Tuning a nanobody against a bacterial NIPSNAP protein

The target, a bacterial NIPSNAP protein or possibly one domain of it: MGLRTLFLMGLYFFGYAAALGQRPVYQLRIYKLHAGNEQHFHKRFSEQCMPIMRRYGFDIVFTSESGEAGHKDFVYLLRWKDRDTQNAAWKRFLADPEWVEIKRVTAARWGDLVDEVQDRSLDLLPYTPKPSQVP

The starting nanobody: QVQLVESGGGSVQAGGSLRLSCAASGVTGRIIDVGWFRQAPGKQREFVAAINVDDDNTYYADSVKGRFTITRDNAKNTMYLQMDSLKPEDTAVYYCNADISRSPYYNRNYWGQGTQVTVSS

Backbone model:
Amino acid sequence: MGLRTLFLMGLYFFGYAAALGQRPVYQLRIYKLHAGNEQHFHKRFSEQCMPIMRRYGFDIVFTSESGEAGHKDFVYLLRWKDRDTQNAAWKRFLADPEWVEIKRVTAARWGDLVDEVQDRSLDLLPYTPKPSQVP
Amino acid sequence: QVQLVESGGGSVQAGGSLRLSCAASGVTGRIIDVGWFRQAPGKQREFVAAINVDDDNTYYADSVKGRFTITRDNAKNTMYLQMDSLKPEDTAVYYCNADISRSPYYNRNYWGQGTQVTVSS
Repeated sequence: MGLRTLFLMGLYFFGYAAALGQRPVYQLRIYKLHAGNEQHFHKRFSEQCMPIMRRYGFDIVFTSESGEAGHKDFVYLLRWKDRDTQNAAWKRFLADPEWVEIKRVTAARWGDLVDEVQDRSLDLLPYTPKPSQVP
Repeated sequence: QVQLVESGGGSVQAGGSLRLSCAASGVTGRIIDVGWFRQAPGKQREFVAAINVDDDNTYYADSVKGRFTITRDNAKNTMYLQMDSLKPEDTAVYYCNADISRSPYYNRNYWGQGTQVTVSS
């Protein structure tokens, strides 16, 4: 118990410390969709938002929806090389005149598509399984 | 919280002029884009005019080009719509609209309550 426990803690400490400075930045986005506008949101996001995001180097890991009828959340995960890349890309995307106009037009026609946005920075833990380990 | 308040609406005869104002309060983020929309009875809300705050480029619906002018006053945090050569078809409720930064990763679109413009022939 003692010798094996000390050896394991030592390896964990060194591995954890070495990995912290070079990890990608993960950004979790949670949108509360306006009830009744879910299809309008998904159409805008997939057909117009994502191509413009790609223009600015957005790396979308997944997109998903959760919740029940009338209370849907749109949840997606972004991966960034570092925080400077993240901040530069968002600044350019949010100021893109095509995207600003798309939001303006859809808001005029359908009202709000999104009621609330939550943004959470995620640090990937060293024990996270690799994707290839899951069949 | 962010509030947009329109004023300056009213009744005028065709050929007349009106000047709408939109005052923003409670703004803690950066205003990206401001504009005007209108809605006539029984019709969908339609774009009228906008100005991008970063480059001051202006945009107008074809139906109002040459007659309407959008401007803003940075000192008063107020936007204006000068409406000249008004026509009965300009009769509508006019809404102020702004796209405002809430965080580095989120801009939110805000609307005013609307102000009535009535143009009689």

The site is mostly helical. The binder's framework residues Phe37, Arg45, Phe47 and Trp111 cover a stretch around the target's Arg104 and Ala108, while its CDR3 loop reaches the target's Trp90 and the strand residues Arg29 and Val117. Residues are numbered sequentially along each chain, without an antibody numbering scheme, and mutations always refer to the binder.

All structures and binding outcomes here are computed predictions, not measurements.

What happens with A50K/N107W? This variant scores far below the starting design, which stays in place. The binder's Ala50 in CDR2 only grazes the target's Arg104, and Asn107 in CDR3 sits at the edge of the target's Leu94 and Lys103. The variant yields no reliable bound structure. A lysine near an arginine could be repelled and a tryptophan could be too bulky, but the two effects cannot be separated.

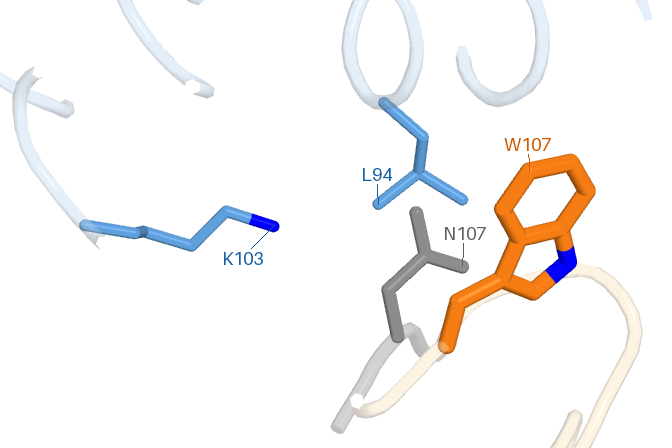
N107W beside the target's Leu94 and Lys103, with the old side chain in gray, the new one in orange and target residues in blue. Here and below, any dashes link polar atoms that lie close in one sampled model; some don't hold up in repeat predictions, and the text doesn't count them.

How does D33S/P104R fare? It scores above the start and becomes the best design so far. In CDR1, Asp33 lay against the target's Val100 and formed a salt bridge with its Arg104; Ser33 makes a hydrogen bond to that arginine instead. In CDR3, Pro104 hardly reached the target's Trp90 and Leu94, whereas the binder's new Arg104 rests on the target's Asn87.

The surroundings shift too. The binder's Asn97 now packs against and hydrogen-bonds to the target's Arg104, and Tyr105 reaches the target's Asp119. Meanwhile Phe47 leaves the target's Arg104, and Arg108 loses its hydrogen bond to the target's Asp115 backbone. Both mutations carry forward, with the credit undivided.

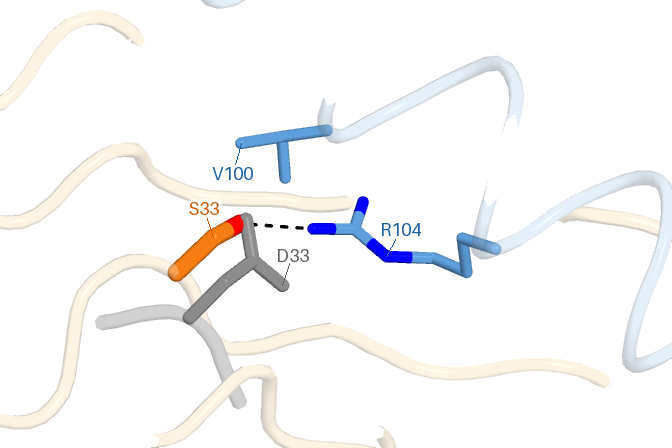
D33S with the target's Val100 and Arg104.

What about adding a methyl group with S33T? The variant scores far below the best design so far. Threonine keeps a hydroxyl, yet it settles against the target's Val100 and drops the hydrogen bond to the target's Arg104. The binder's Asn97 also loses hold of that arginine, while the earlier Phe47 and Arg108 contacts return. The branched side chain seems to undo the arrangement that serine allows.

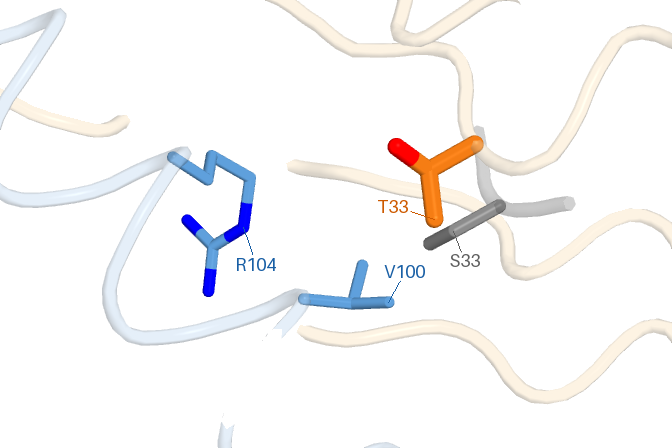
S33T with the target's Val100 and Arg104.

And a negative charge there, with S33E? This scores below the best design so far, though less severely than threonine. Glu33 replaces serine's hydrogen bond with a salt bridge to the target's Arg104, but the binder's Asn97 no longer hydrogen-bonds to it. Of the residues tried at 33, only serine coexists with that bond, which suggests that leaving room for a neighbor matters more here than pairing charges.

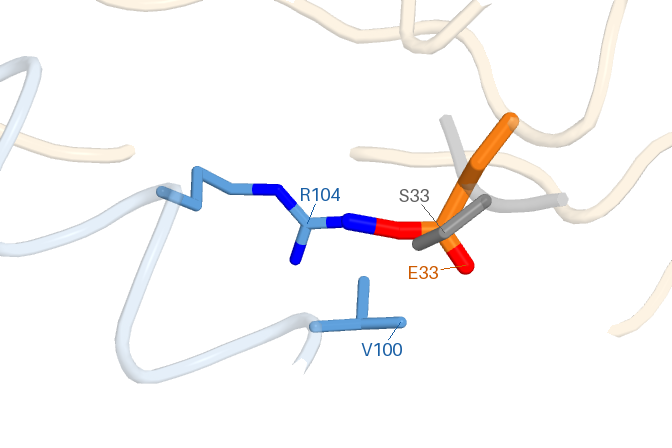
S33E with the target's Val100 and Arg104.

Where does R104V/Y105L land? Far below the best design so far. The binder's Arg104 had rested on the target's Asn87, and Tyr105 had been heavily engaged: lying against the target's Gln86, Trp90 and Asp119, hydrogen-bonding to Asn87, and bonding through the backbone to Arg29. With valine and leucine, no dependable complex is predicted. These aliphatic side chains offer neither a ring nor a polar group, a plausible mismatch for this partly polar patch.

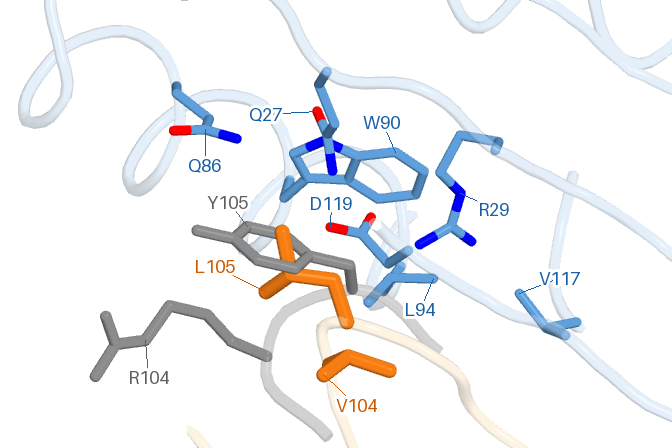
R104V/Y105L among the target's Arg29, Gln86, Trp90 and Asp119.

What does Y106F/R108S do further along CDR3? It scores far below the best design so far. Phe106 lies against the target's Val117 just as tyrosine did, only without the hydroxyl. Arg108 had a salt bridge to the target's Asp112, and the short, neutral Ser108 finds no lasting partner. That lost charge pair is the visible difference, but the missing hydroxyl may matter too.

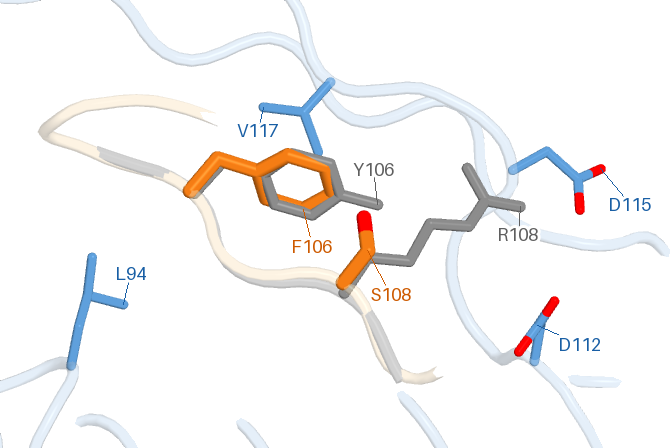
Y106F/R108S with the target's Asp112, Asp115 and Val117.

How about V34G/Y105H? The pair scores far below the best design so far. The binder's Val34 in CDR1 only brushed the target's Arg104, while Tyr105 sat among the target's Gln86, Asn87 and Trp90. No trustworthy bound structure emerges. Histidine may be too short to stand in for tyrosine, and glycine may loosen the nanobody's own fold. Both variants that replace Tyr105 lose a clear binding mode, though each carries a second mutation.

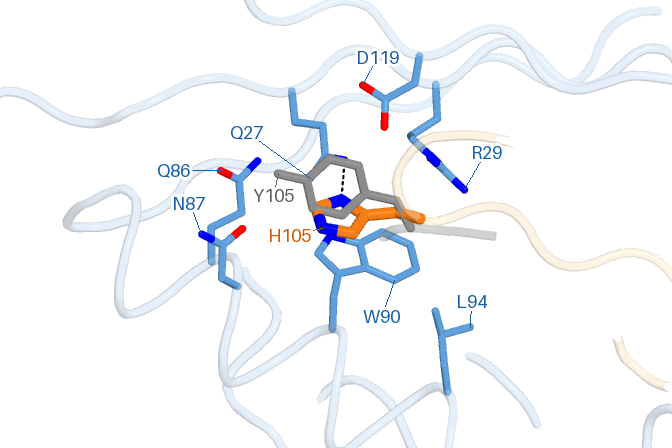
Y105H among the target's Arg29, Gln86, Asn87 and Trp90.

What comes of N52Y in CDR2? It scores far above the best design so far and takes its place. Asn52 scarcely reached the target's Pro97. Tyr52 lies against the target's Pro97 and Val100 and hydrogen-bonds to Glu101. Tyrosine appears well suited to this spot, with a ring to cover nonpolar side chains and a hydroxyl for the nearby acid. The binder's Phe37 also gains contact with the target's Val105, while Arg108 gives up its salt bridge to the target's Asp112, so that pair is evidently dispensable here.

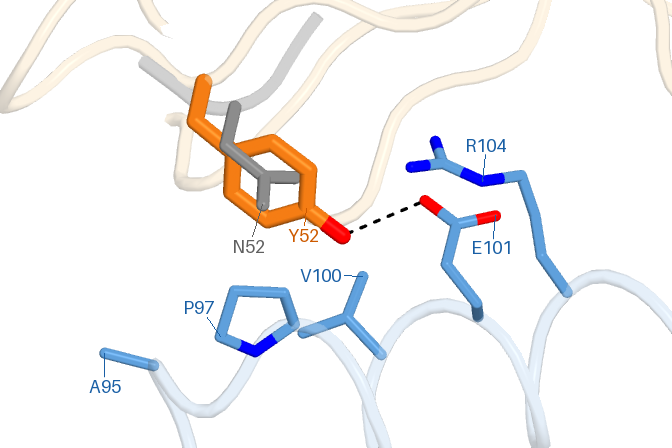
N52Y with the target's Pro97, Val100 and Glu101.

With Tyr52 in place, how does I100V/N109F do in CDR3? It scores far below the best design so far. Neither isoleucine nor valine at the binder's position 100 makes steady contact. Asn109 rested on the target's Arg104, and Phe109 spreads across the target's Val100, Lys103, Arg104 and Ala107. However, the binder's Asp99 loses its salt bridge to the target's Lys103, so the wider coverage may come at the expense of polar pairing.

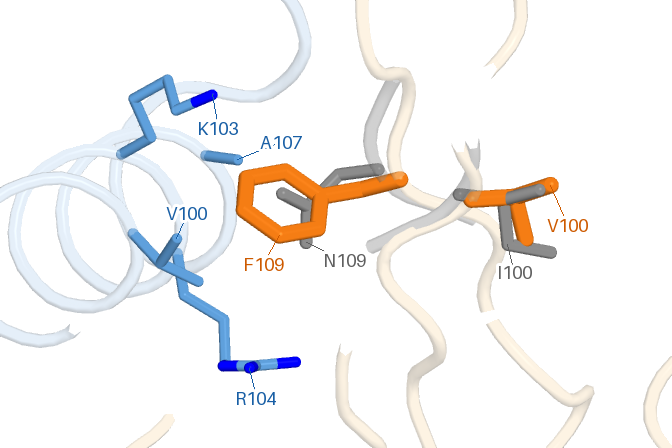
I100V/N109F with the target's Val100, Lys103, Arg104 and Ala107.

What about N109F alone? It also scores far below the best design so far, showing that this mutation is costly by itself. The ring adds the target's Lys103 to the Arg104 contact that asparagine already had. Elsewhere, the binder's Phe37, Tyr52 and Asn97 stop packing against the target's Val105, Pro97 and Arg104, respectively. The larger side chain probably disturbs how the nanobody sits on the helix.

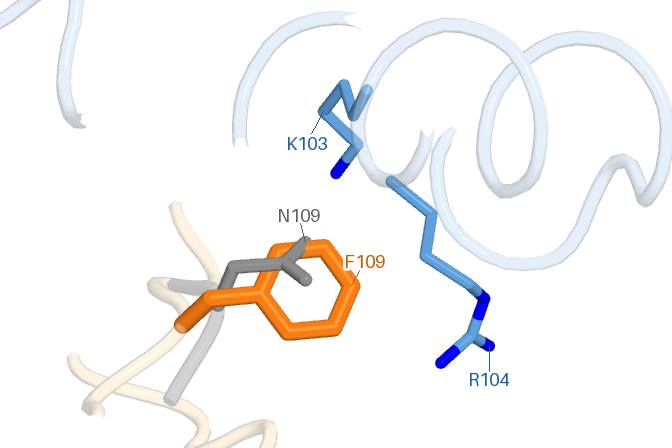
N109F with the target's Lys103 and Arg104.

How does the combination D56G/N109F compare? It falls far below the best design so far. Position 56 in CDR2 has no steady contact as aspartate or glycine. Phe109 touches the target's Arg104 and Ala107, and the binder's Arg108 regains its bond to the target's Asp115 backbone. But Tyr52 loses the target's Pro97 and Glu101, and Phe37 loses Val105, again consistent with a disturbed fit.

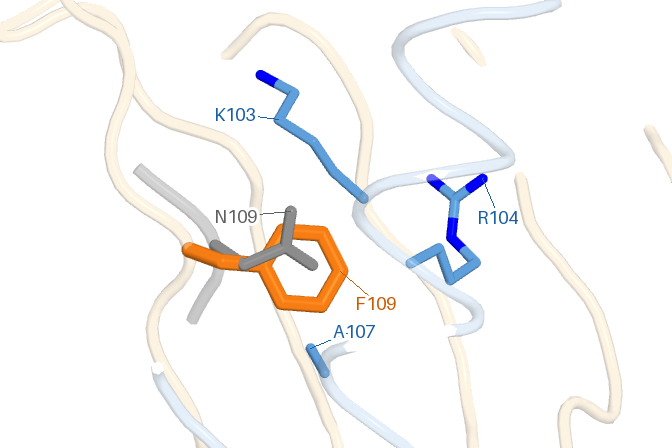
N109F with the target's Lys103, Arg104 and Ala107.

What is the effect of Y106M? The variant scores far below the best design so far. Methionine lies against the target's Val117 as tyrosine did, so the contacts do not explain the drop. Together with the earlier phenylalanine variant, it hints that a hydrophobic side chain alone is not enough here.

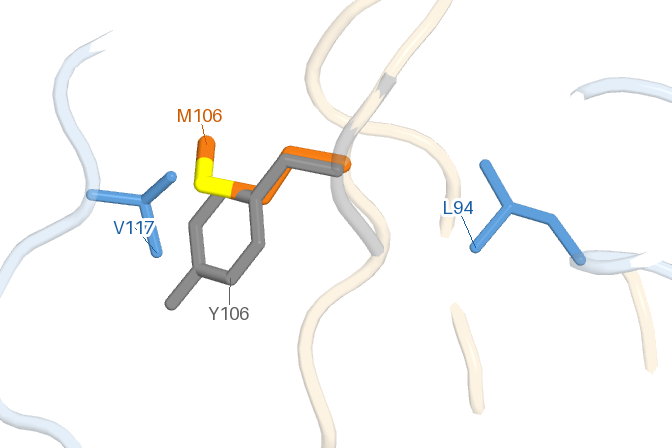
Y106M with the target's Leu94 and Val117.

And I32M in CDR1? This one scores below the best design so far. Ile32 only skimmed the target's Leu94, Ala95 and Val100, while the longer Met32 settles on Ala95. The binder's Arg108 recovers its salt bridge to the target's Asp112, but Phe37 loses the target's Val105. The new contacts apparently do not make up for the change in fit.

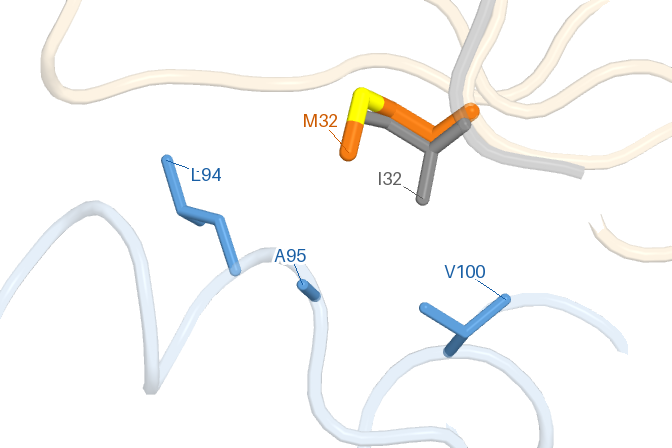
I32M with the target's Leu94, Ala95 and Val100.

How does I32K/N109F turn out? It scores below the best design so far, by less than N109F alone. Lys32 gives up isoleucine's light contacts, and Phe109 covers the target's Val100, Lys103 and Arg104. The binder's Arg108 pairs with the target's Asp112, but Asp99 loses the target's Val100 and Lys103, and Asn107 loses Leu94. Lysine seems to soften the penalty, for reasons the contacts leave unclear.

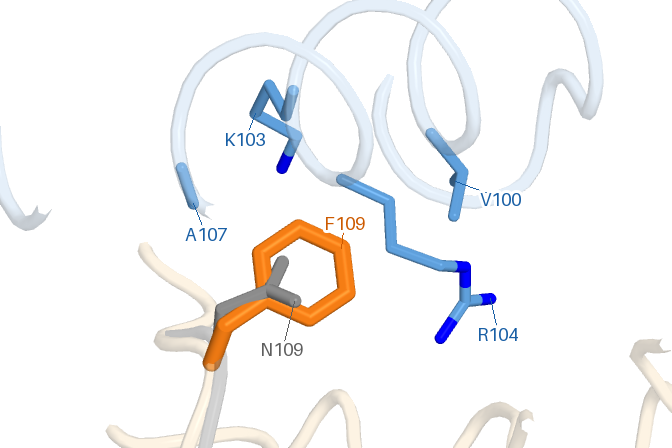
N109F with the target's Val100, Lys103, Arg104 and Ala107.

What happens with N57S/N109F? It scores far below the best design so far. Neither asparagine nor serine at position 57 in CDR2 holds on to the target, and Phe109 touches only the target's Arg104, as Asn109 did. The binder's Phe37, Tyr52 and Asn97 lose the same packing as with N109F alone, so phenylalanine is the likely cause.

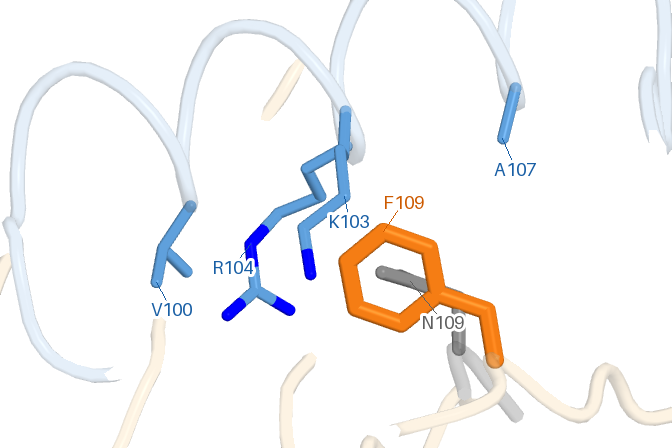
N109F with the target's Val100, Lys103, Arg104 and Ala107.

The best design overall is D33S/N52Y/P104R, which scores far above the start and has a confidently predicted interface: QVQLVESGGGSVQAGGSLRLSCAASGVTGRIISVGWFRQAPGKQREFVAAIYVDDDNTYYADSVKGRFTITRDNAKNTMYLQMDSLKPEDTAVYYCNADISRSRYYNRNYWGQGTQVTVSS

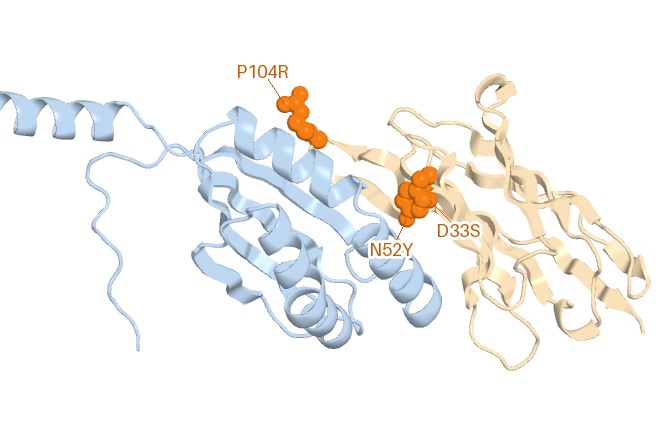
The final complex, with the target in pale blue, the binder in pale orange and the side chains that differ from the start as orange spheres.

The predictions favor a binder that surrounds the target's Arg104 with small polar side chains: Ser33 and Asn97 for hydrogen bonds, and Asn109 alongside. On the same helical stretch, they favor tyrosine at the binder's position 52 to cover the target's Pro97 and Val100 and bond to Glu101. The binder's Asp99 pairs with the target's Lys103, and the framework aromatics Phe37 and Trp111 cover the target's surface around Arg104 and Ala108.

Further along CDR3, the favored design keeps Tyr105 against the target's Trp90 and Asn87, and Tyr106 against its Val117. The binder's Arg104 also rests on the target's Asn87, though its contribution is never isolated. The predictions argue against threonine or glutamate at 33, methionine or lysine at 32, phenylalanine at 109, and replacing either of those CDR3 tyrosines. On this target, a new contact tends to be a poor trade when it unsettles those already in place.